The target is a TetR/AcrR family transcriptional regulator from Pseudomonadota.

Target sequence: MEPADLLERCYPGRRSESKKHILRCALALFNEHGVEATTIDTIRAESEMSVGAIYHHFENKEGLVAALYMAALEDQARLREYYLSDISTTREWVYAMVNSYVDWVVSQPDWARFQYQARFAVAKSGF

Starting minibinder sequence: MSRIKEPFKEFFESFGFTEELREELKEEAEEVLEELKRRLGNVGNDGLNKAVVAEVEEWYEEFFV

Structure prediction before any mutation:
Amino acid sequence: MEPADLLERCYPGRRSESKKHILRCALALFNEHGVEATTIDTIRAESEMSVGAIYHHFENKEGLVAALYMAALEDQARLREYYLSDISTTREWVYAMVNSYVDWVVSQPDWARFQYQARFAVAKSGF
Amino acid sequence: MSRIKEPFKEFFESFGFTEELREELKEEAEEVLEELKRRLGNVGNDGLNKAVVAEVEEWYEEFFV
């Protein structure tokens, strides 16, 4: 029922296929080469999308980074809310807050690695 | 940020993080931290795992120490 892929959870359905494709390529390249070394042109070449198509969805590289970062945050919140949905004590609340984060990192290591490498860039942009 | 500190801070600001609540939860928070270290040891010992442990240790120090 719920998609296994994070981007399918964040952007369900057919209408966002180009956006999701660009984001998947960007995530892979950011993890392989780092955010600083990856340019829009490398993402264009990998995704086989035109520059115009990429700019249709994202203003610049910082926008791509922010979109990936926000998708990761939203997915963390989704898992956190699931853990919080059936608790009754403050003890259980502490467990839910920490364990949802840890379980997310274990299940989404590529997204977690991206998040740690990108956090200064996102903080500077004020997102 | 989405990490542990900001949601935790927001939660306690809503409920009032009293000294009594802090003391009640301290041993539970320590158990959670020790469980985390065991779980991440089972996944491997790379830089990501170290960063996660460090972040949770900072959370523990900020709110319970």

Every structure described here, and every gain, loss or lack of change in binding, is computed rather than measured.

## Step 1: Position 51

The first substitution is alanine 51 to aspartate, in the binder's third helix. The starting design has no reliable placement on the target, so the alanine's contacts are unknown. The variant is predicted to bind more tightly and becomes the parent sequence. Asp51 rests against the target's Tyr116, and its longer side chain may help settle the helix there.

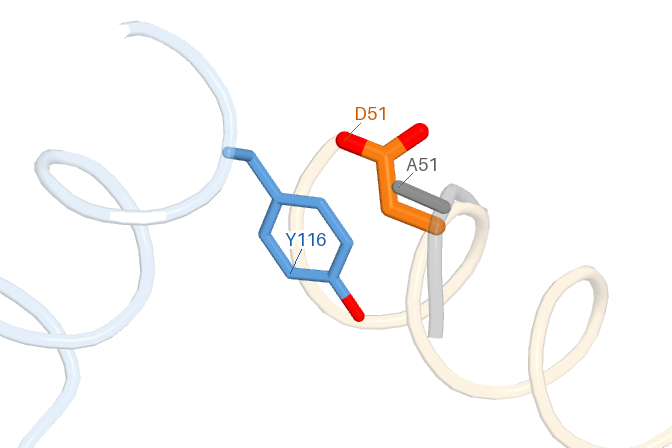
Alanine 51 to aspartate beside the target's Tyr116, with the old side chain gray, the new one orange and target residues blue. In every panel, a dashed line is a polar contact in that particular model; the text counts only contacts that most of the models share.

## Step 2: Positions 32 and 48

Valine 32 to alanine comes with leucine 48 to valine. Val32, in helix 2, touches the target's Tyr95 and Val98; Leu48, in helix 3, lies against its Val105, Pro109, Ala112, Arg113 and Tyr116. The pair probably leaves the binder holding far more weakly, and is dropped. No dependable binding mode remains. Both substitutions shrink hydrophobic side chains, so either could leave a gap.

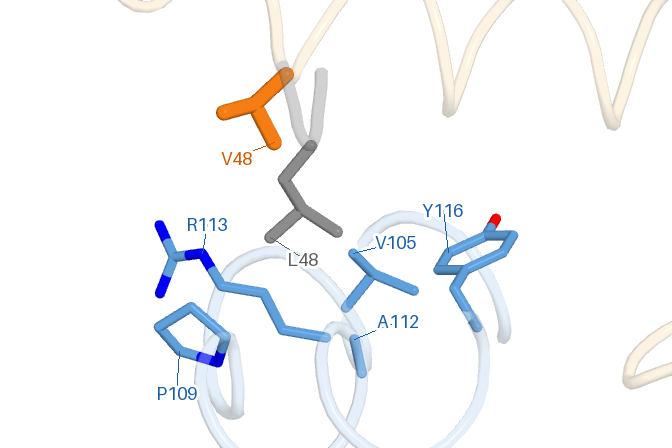
Leucine 48 to valine, overlaid on the earlier pose, near the target's Val105, Pro109, Ala112, Arg113 and Tyr116.

## Step 3: Positions 4, 25 and 59

This step combines isoleucine 4 to phenylalanine, leucine 25 to serine and tryptophan 59 to leucine, one in each helix. On the target, Ile4 touches Val98 and Tyr101, Leu25 touches Thr90 and Val94, and Trp59 touches Val94 and Val98. The set greatly weakens predicted binding and is discarded. The binder again cannot be placed reliably, perhaps because too much nonpolar cover is stripped from the target's Val94.

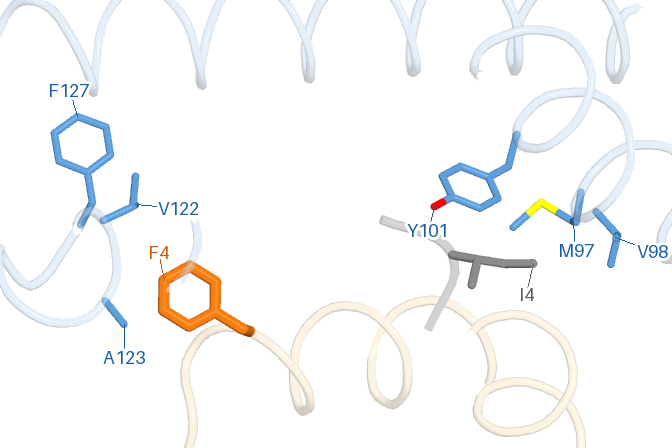
Isoleucine 4 to phenylalanine, overlaid on the earlier pose, near target residues including Met97, Val98 and Tyr101.

## Step 4: Positions 4, 28 and 36

Isoleucine 4 to phenylalanine returns, now with glutamate 28 to aspartate and leucine 36 to serine in helix 2. Ile4 lies on the target's Val98 and Tyr101, Glu28 on its Arg91, and Leu36 on its Val102. Here is what the trio does: it raises predicted affinity greatly, giving a new parent sequence.

Phe4 keeps the isoleucine's partners, Asp28 forms a salt bridge with the target's Arg91 and touches its Tyr95, and Ser36 only grazes the surface. The binder's Arg3 trades some packing for a hydrogen bond to the target's Gln76. The larger ring and the charge pair are both plausible contributors, though neither is isolated. Phe4 now looks an unlikely culprit in step 3.

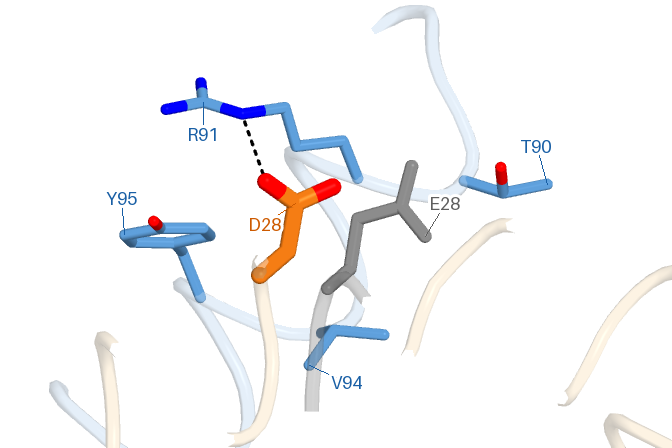
Glutamate 28 to aspartate with the target's Thr90, Arg91, Val94 and Tyr95.

## Step 5: Position 55

Next is glutamate 55 to histidine, in helix 3, where the glutamate hydrogen-bonds to the target's Tyr101 and Tyr116. The modelled complex is less tight than the parent's, so glutamate stays. His55 keeps those bonds and adds packing on Tyr101, so its own contacts do not explain the decline. The cost may be indirect, since the binder's Arg3 loses its hydrogen bonds to the target's Gln76 and Tyr101.

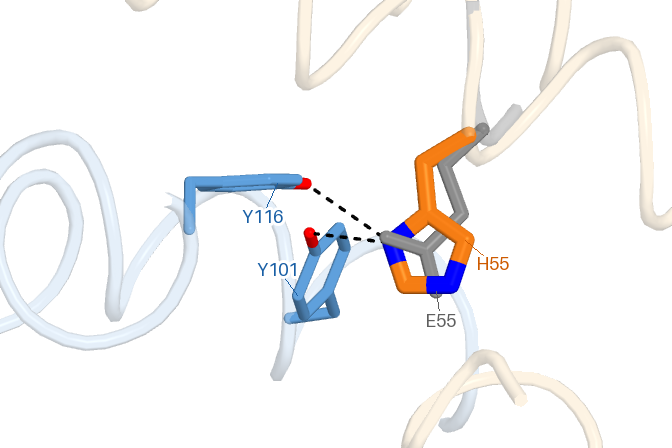
Glutamate 55 to histidine with the target's Tyr101 and Tyr116.

## Step 6: Positions 28 and 45

Aspartate 28 to lysine reverses the charge paired with the target's Arg91, while asparagine 45 to aspartate alters a loop residue with no lasting target contact. These probably leave the binder holding about as tightly, and the parent stands. Lys28 lies along the target's Arg91 and Val94 without a salt bridge, but the binder's Glu24 now pairs with Arg91, and Asp45 pairs with the target's Arg113. The new bridges may offset the lost one.

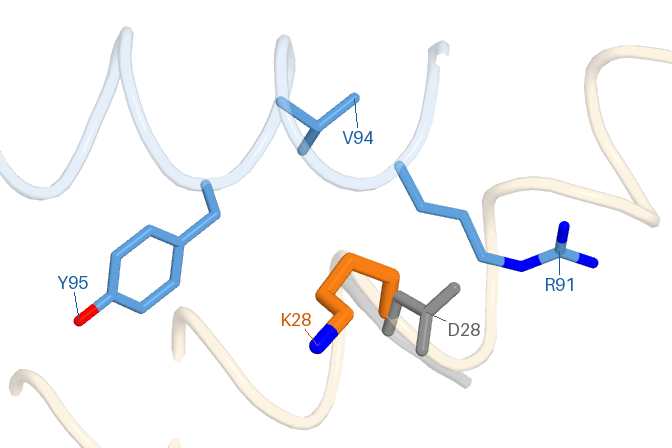
Aspartate 28 to lysine with the target's Arg91, Val94 and Tyr95.

## Step 7: Positions 11 and 32

Phenylalanine 11 to tyrosine, in helix 1, accompanies valine 32 to leucine. Phe11 touches the target's Thr90 and Trp93, and Val32 its Tyr95 and Val98. The pair improves predicted binding and is carried forward. Tyr11 keeps the ring's packing and adds a hydrogen bond to Thr90, while Leu32 extends to the target's Val94. Each adds an interaction while preserving the old ones, and either could account for the gain.

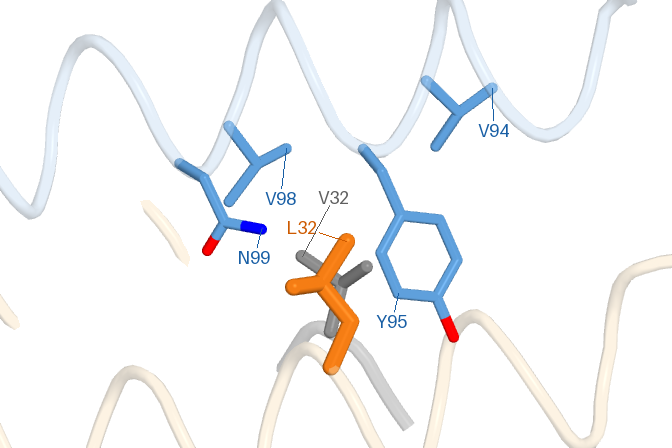
Valine 32 to leucine with the target's Val94, Tyr95, Val98 and Asn99.

## Step 8: Position 4

Phenylalanine 4 to glutamine replaces the ring lying on the target's Val98 and Tyr101. The effect is a steep fall in computed affinity, and phenylalanine stays. Gln4 only brushes Tyr101, and the neighbouring Arg3 loses its hold on the target too. A flexible polar amide is presumably a poor cover for this hydrophobic patch.

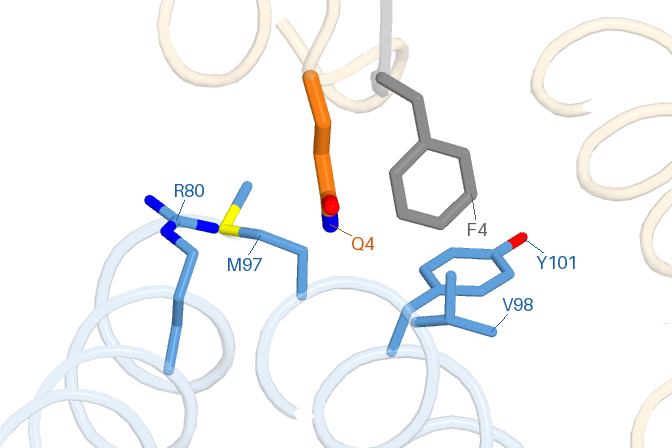
Phenylalanine 4 to glutamine with the target's Arg80, Met97, Val98 and Tyr101.

## Step 9: Positions 4, 12 and 48

Here we have phenylalanine 4 to methionine, phenylalanine 12 to glutamate and leucine 48 to valine. On the target, Phe4 covers Val98 and Tyr101, Phe12 skims Thr90 and Val94, and Leu48 meets Pro109, Ala112 and Arg113. The variant is expected to bind less tightly than the parent and is set aside. Met4 keeps the ring's partners, Glu12 makes no stable contact, and Val48 exchanges Pro109 for the target's Tyr116. Reduced hydrophobic bulk may be responsible, but the blame cannot be divided.

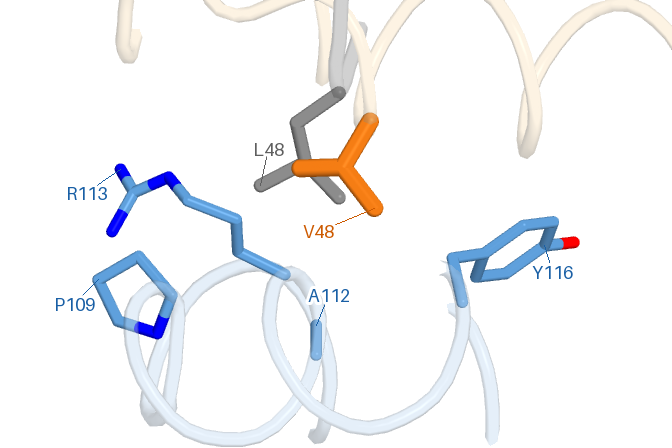
Leucine 48 to valine with the target's Pro109, Ala112, Arg113 and Tyr116.

## Step 10: Positions 5 and 50

Lysine 5 to leucine and lysine 50 to arginine alter residues in helices 1 and 3 that do not engage the target. They probably leave binding about as tight, and are not adopted. Neither replacement makes a lasting contact, which would explain the indifference.

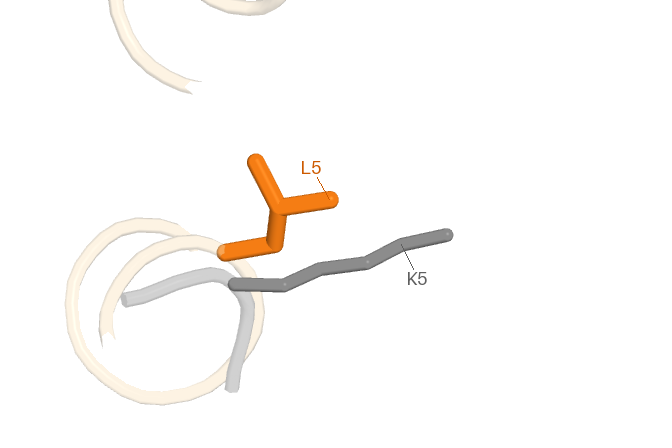
Lysine 5 to leucine, with no target residue near enough to draw.

## Step 11: Positions 25 and 48

Leucine 25 to alanine is paired with leucine 48 to glycine. Leu25 now rests on the target's Arg91, and Leu48 on its Pro109, Ala112 and Arg113. The substitutions sharply weaken predicted binding, so both leucines remain. Ala25 loses contact and Gly48 hardly reaches the surface. Packing is thus lost at both ends of the site, and glycine may also loosen helix 3.

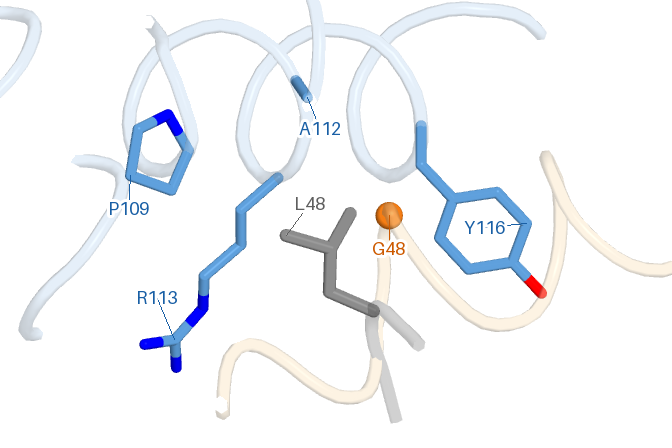
Leucine 48 to glycine with the target's Pro109, Ala112, Arg113 and Tyr116.

## Step 12: Position 8

Phenylalanine 8 to glutamate changes a helix 1 residue seated against the target's Trp93, Val94 and Met97. The result is much lower predicted affinity, and the parent is kept. Glu8 retains only Met97, and the binder's Phe4, Pro7 and Tyr11 also lose interactions. A carboxylate is costly to bury against nonpolar groups, which probably unsettles the helix's fit.

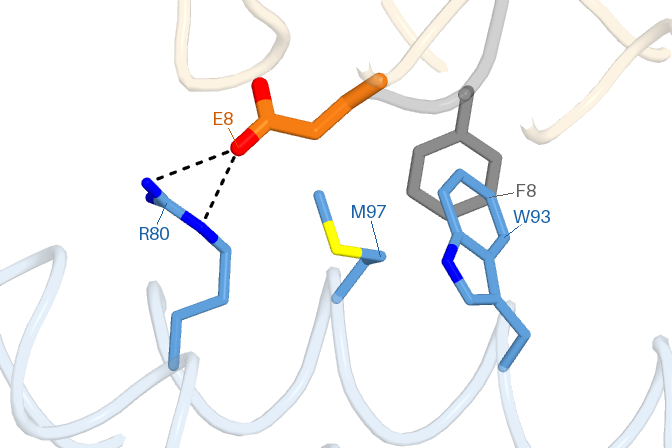
Phenylalanine 8 to glutamate, with the old binder overlaid on the new pose, near the target's Arg80, Trp93 and Met97.

## Step 13: Position 8 again

Phenylalanine 8 to histidine offers a different ring to the target's Trp93, Val94 and Met97. The modelled complex is far weaker than the parent's, so phenylalanine stays. His8 reaches Trp93 and Met97 but not Val94, and the binder's Tyr11 comes away from the target's Thr90. A smaller, polar ring apparently cannot stand in for phenylalanine here.

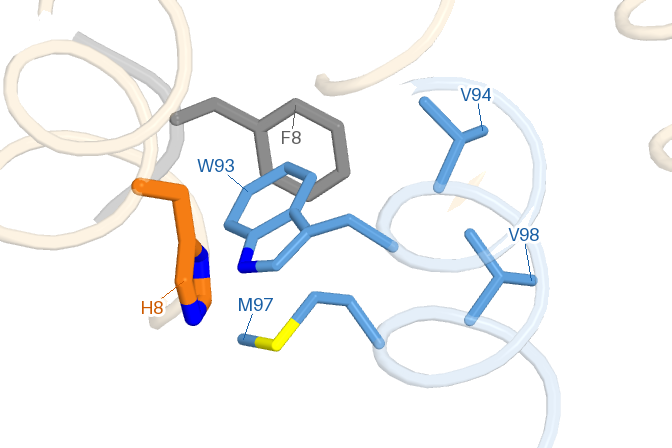
Phenylalanine 8 to histidine with the target's Trp93, Val94, Met97 and Val98.

## Step 14: Positions 12 and 21

Phenylalanine 12 to leucine comes with leucine 21 to methionine, in helix 2. Both original residues graze the target's Thr90, and Phe12 also its Val94. The binder probably holds about as tightly, and the parent continues. Leu12 settles on the target's Trp93 and Met21 on Thr90, while the binder's Arg3 and Pro7 lose earlier contacts. These marginal positions seem to tolerate hydrophobic exchanges.

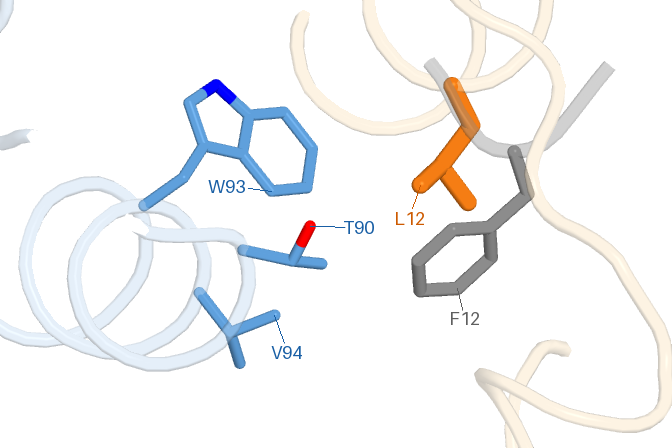
Phenylalanine 12 to leucine with the target's Thr90, Trp93 and Val94.

## Step 15: Position 3

Arginine 3 to leucine replaces a residue just before helix 1 that hydrogen-bonds to the target's Gln76 and leans on its Tyr101. The substitution has essentially no effect on predicted binding and is not kept. Leu3 instead meets the target's Leu73, Gln115 and Tyr116, so new packing may compensate for the lost polar interaction.

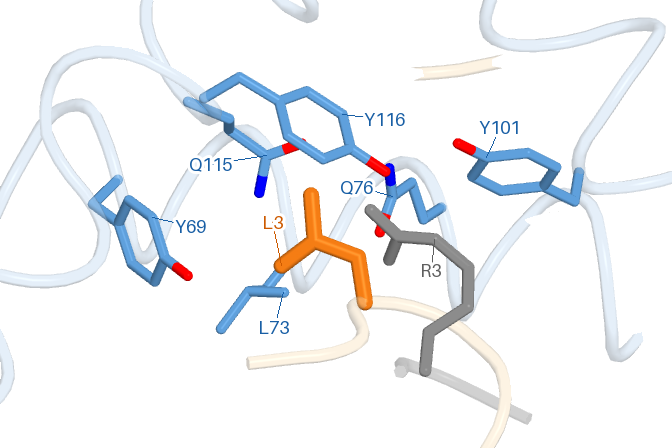
Arginine 3 to leucine near target residues including Leu73, Gln76, Tyr101, Gln115 and Tyr116.

## Step 16: Position 8 revisited

Phenylalanine 8 to leucine presents an aliphatic side chain to the target's Trp93, Val94 and Met97. This lowers predicted affinity, though less than glutamate or histidine does, and the parent stays. Leu8 keeps the same partners, while the binder's Arg3 lets go of the target's Gln76 and Tyr101. The series suggests that hydrophobicity matters most here, with phenylalanine's broad ring adding a better fit.

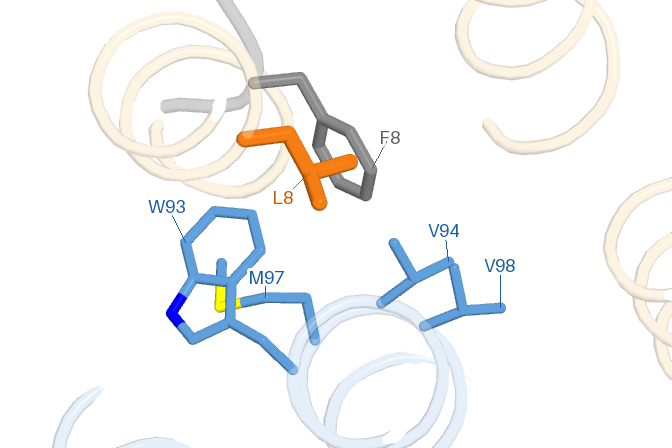
Phenylalanine 8 to leucine with the target's Trp93, Val94, Met97 and Val98.

## Step 17: Positions 12, 32 and 40

This step joins phenylalanine 12 to tyrosine, leucine 32 to arginine and leucine 40 to serine. Phe12 skims the target's Thr90 and Val94; from helix 2, Leu32 covers its Val94, Tyr95 and Val98, and Leu40 its Val102 and Val105. The variant is predicted to bind far less tightly and is dropped. It has no trustworthy placement, plausibly because charged and polar groups now face the target's valines, though no substitution is isolated.

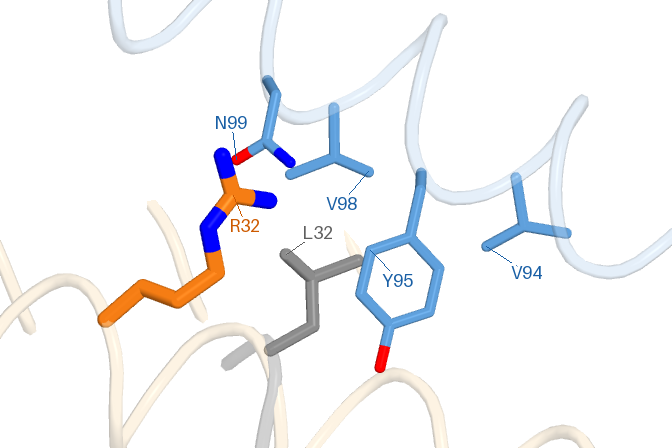
Leucine 32 to arginine, overlaid on the earlier pose, near the target's Val94, Tyr95, Val98 and Asn99.

## What this target wants

The best design comes from step 7 and carries Phe4, Tyr11, Asp28, Leu32, Ser36 and Asp51. It has a confidently modelled interface and is predicted to bind far better than the starting design.

Final sequence: MSRFKEPFKEYFESFGFTEELREELKEDAEELLEESKRRLGNVGNDGLNKDVVAEVEEWYEEFFV

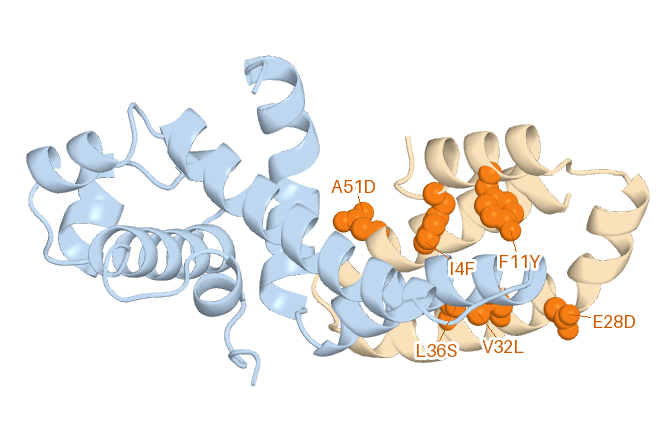
The final complex, with the target pale blue, the binder pale orange and side chains that differ from the start as orange spheres.

The predictions favor large hydrophobic side chains along the target helix bearing Trp93, Val94, Met97, Val98 and Tyr101. The clearest evidence is for phenylalanine at binder positions 4 and 8. Combined substitutions also support leucine at 25, 32, 40 and 48 and tryptophan at 59, with Leu48 extending the interface to the target's Pro109 and Ala112.

Around this core, the favored design places polar partners: Tyr11 for the target's Thr90, Glu55 for its Tyr116, and Asp28 and Asp46 for its Arg91 and Arg113. The binder's Arg39 pairs with the target's Asp103, and Asp51 lies on its Tyr116. Binder positions 3, 5, 21 and 50 accept the alternatives tried, as does position 12 with leucine.

The predictions argue against polar or charged residues at binder positions 4 and 8, against histidine at 55 and, less directly, against shrinking the other hydrophobic contacts or making them polar.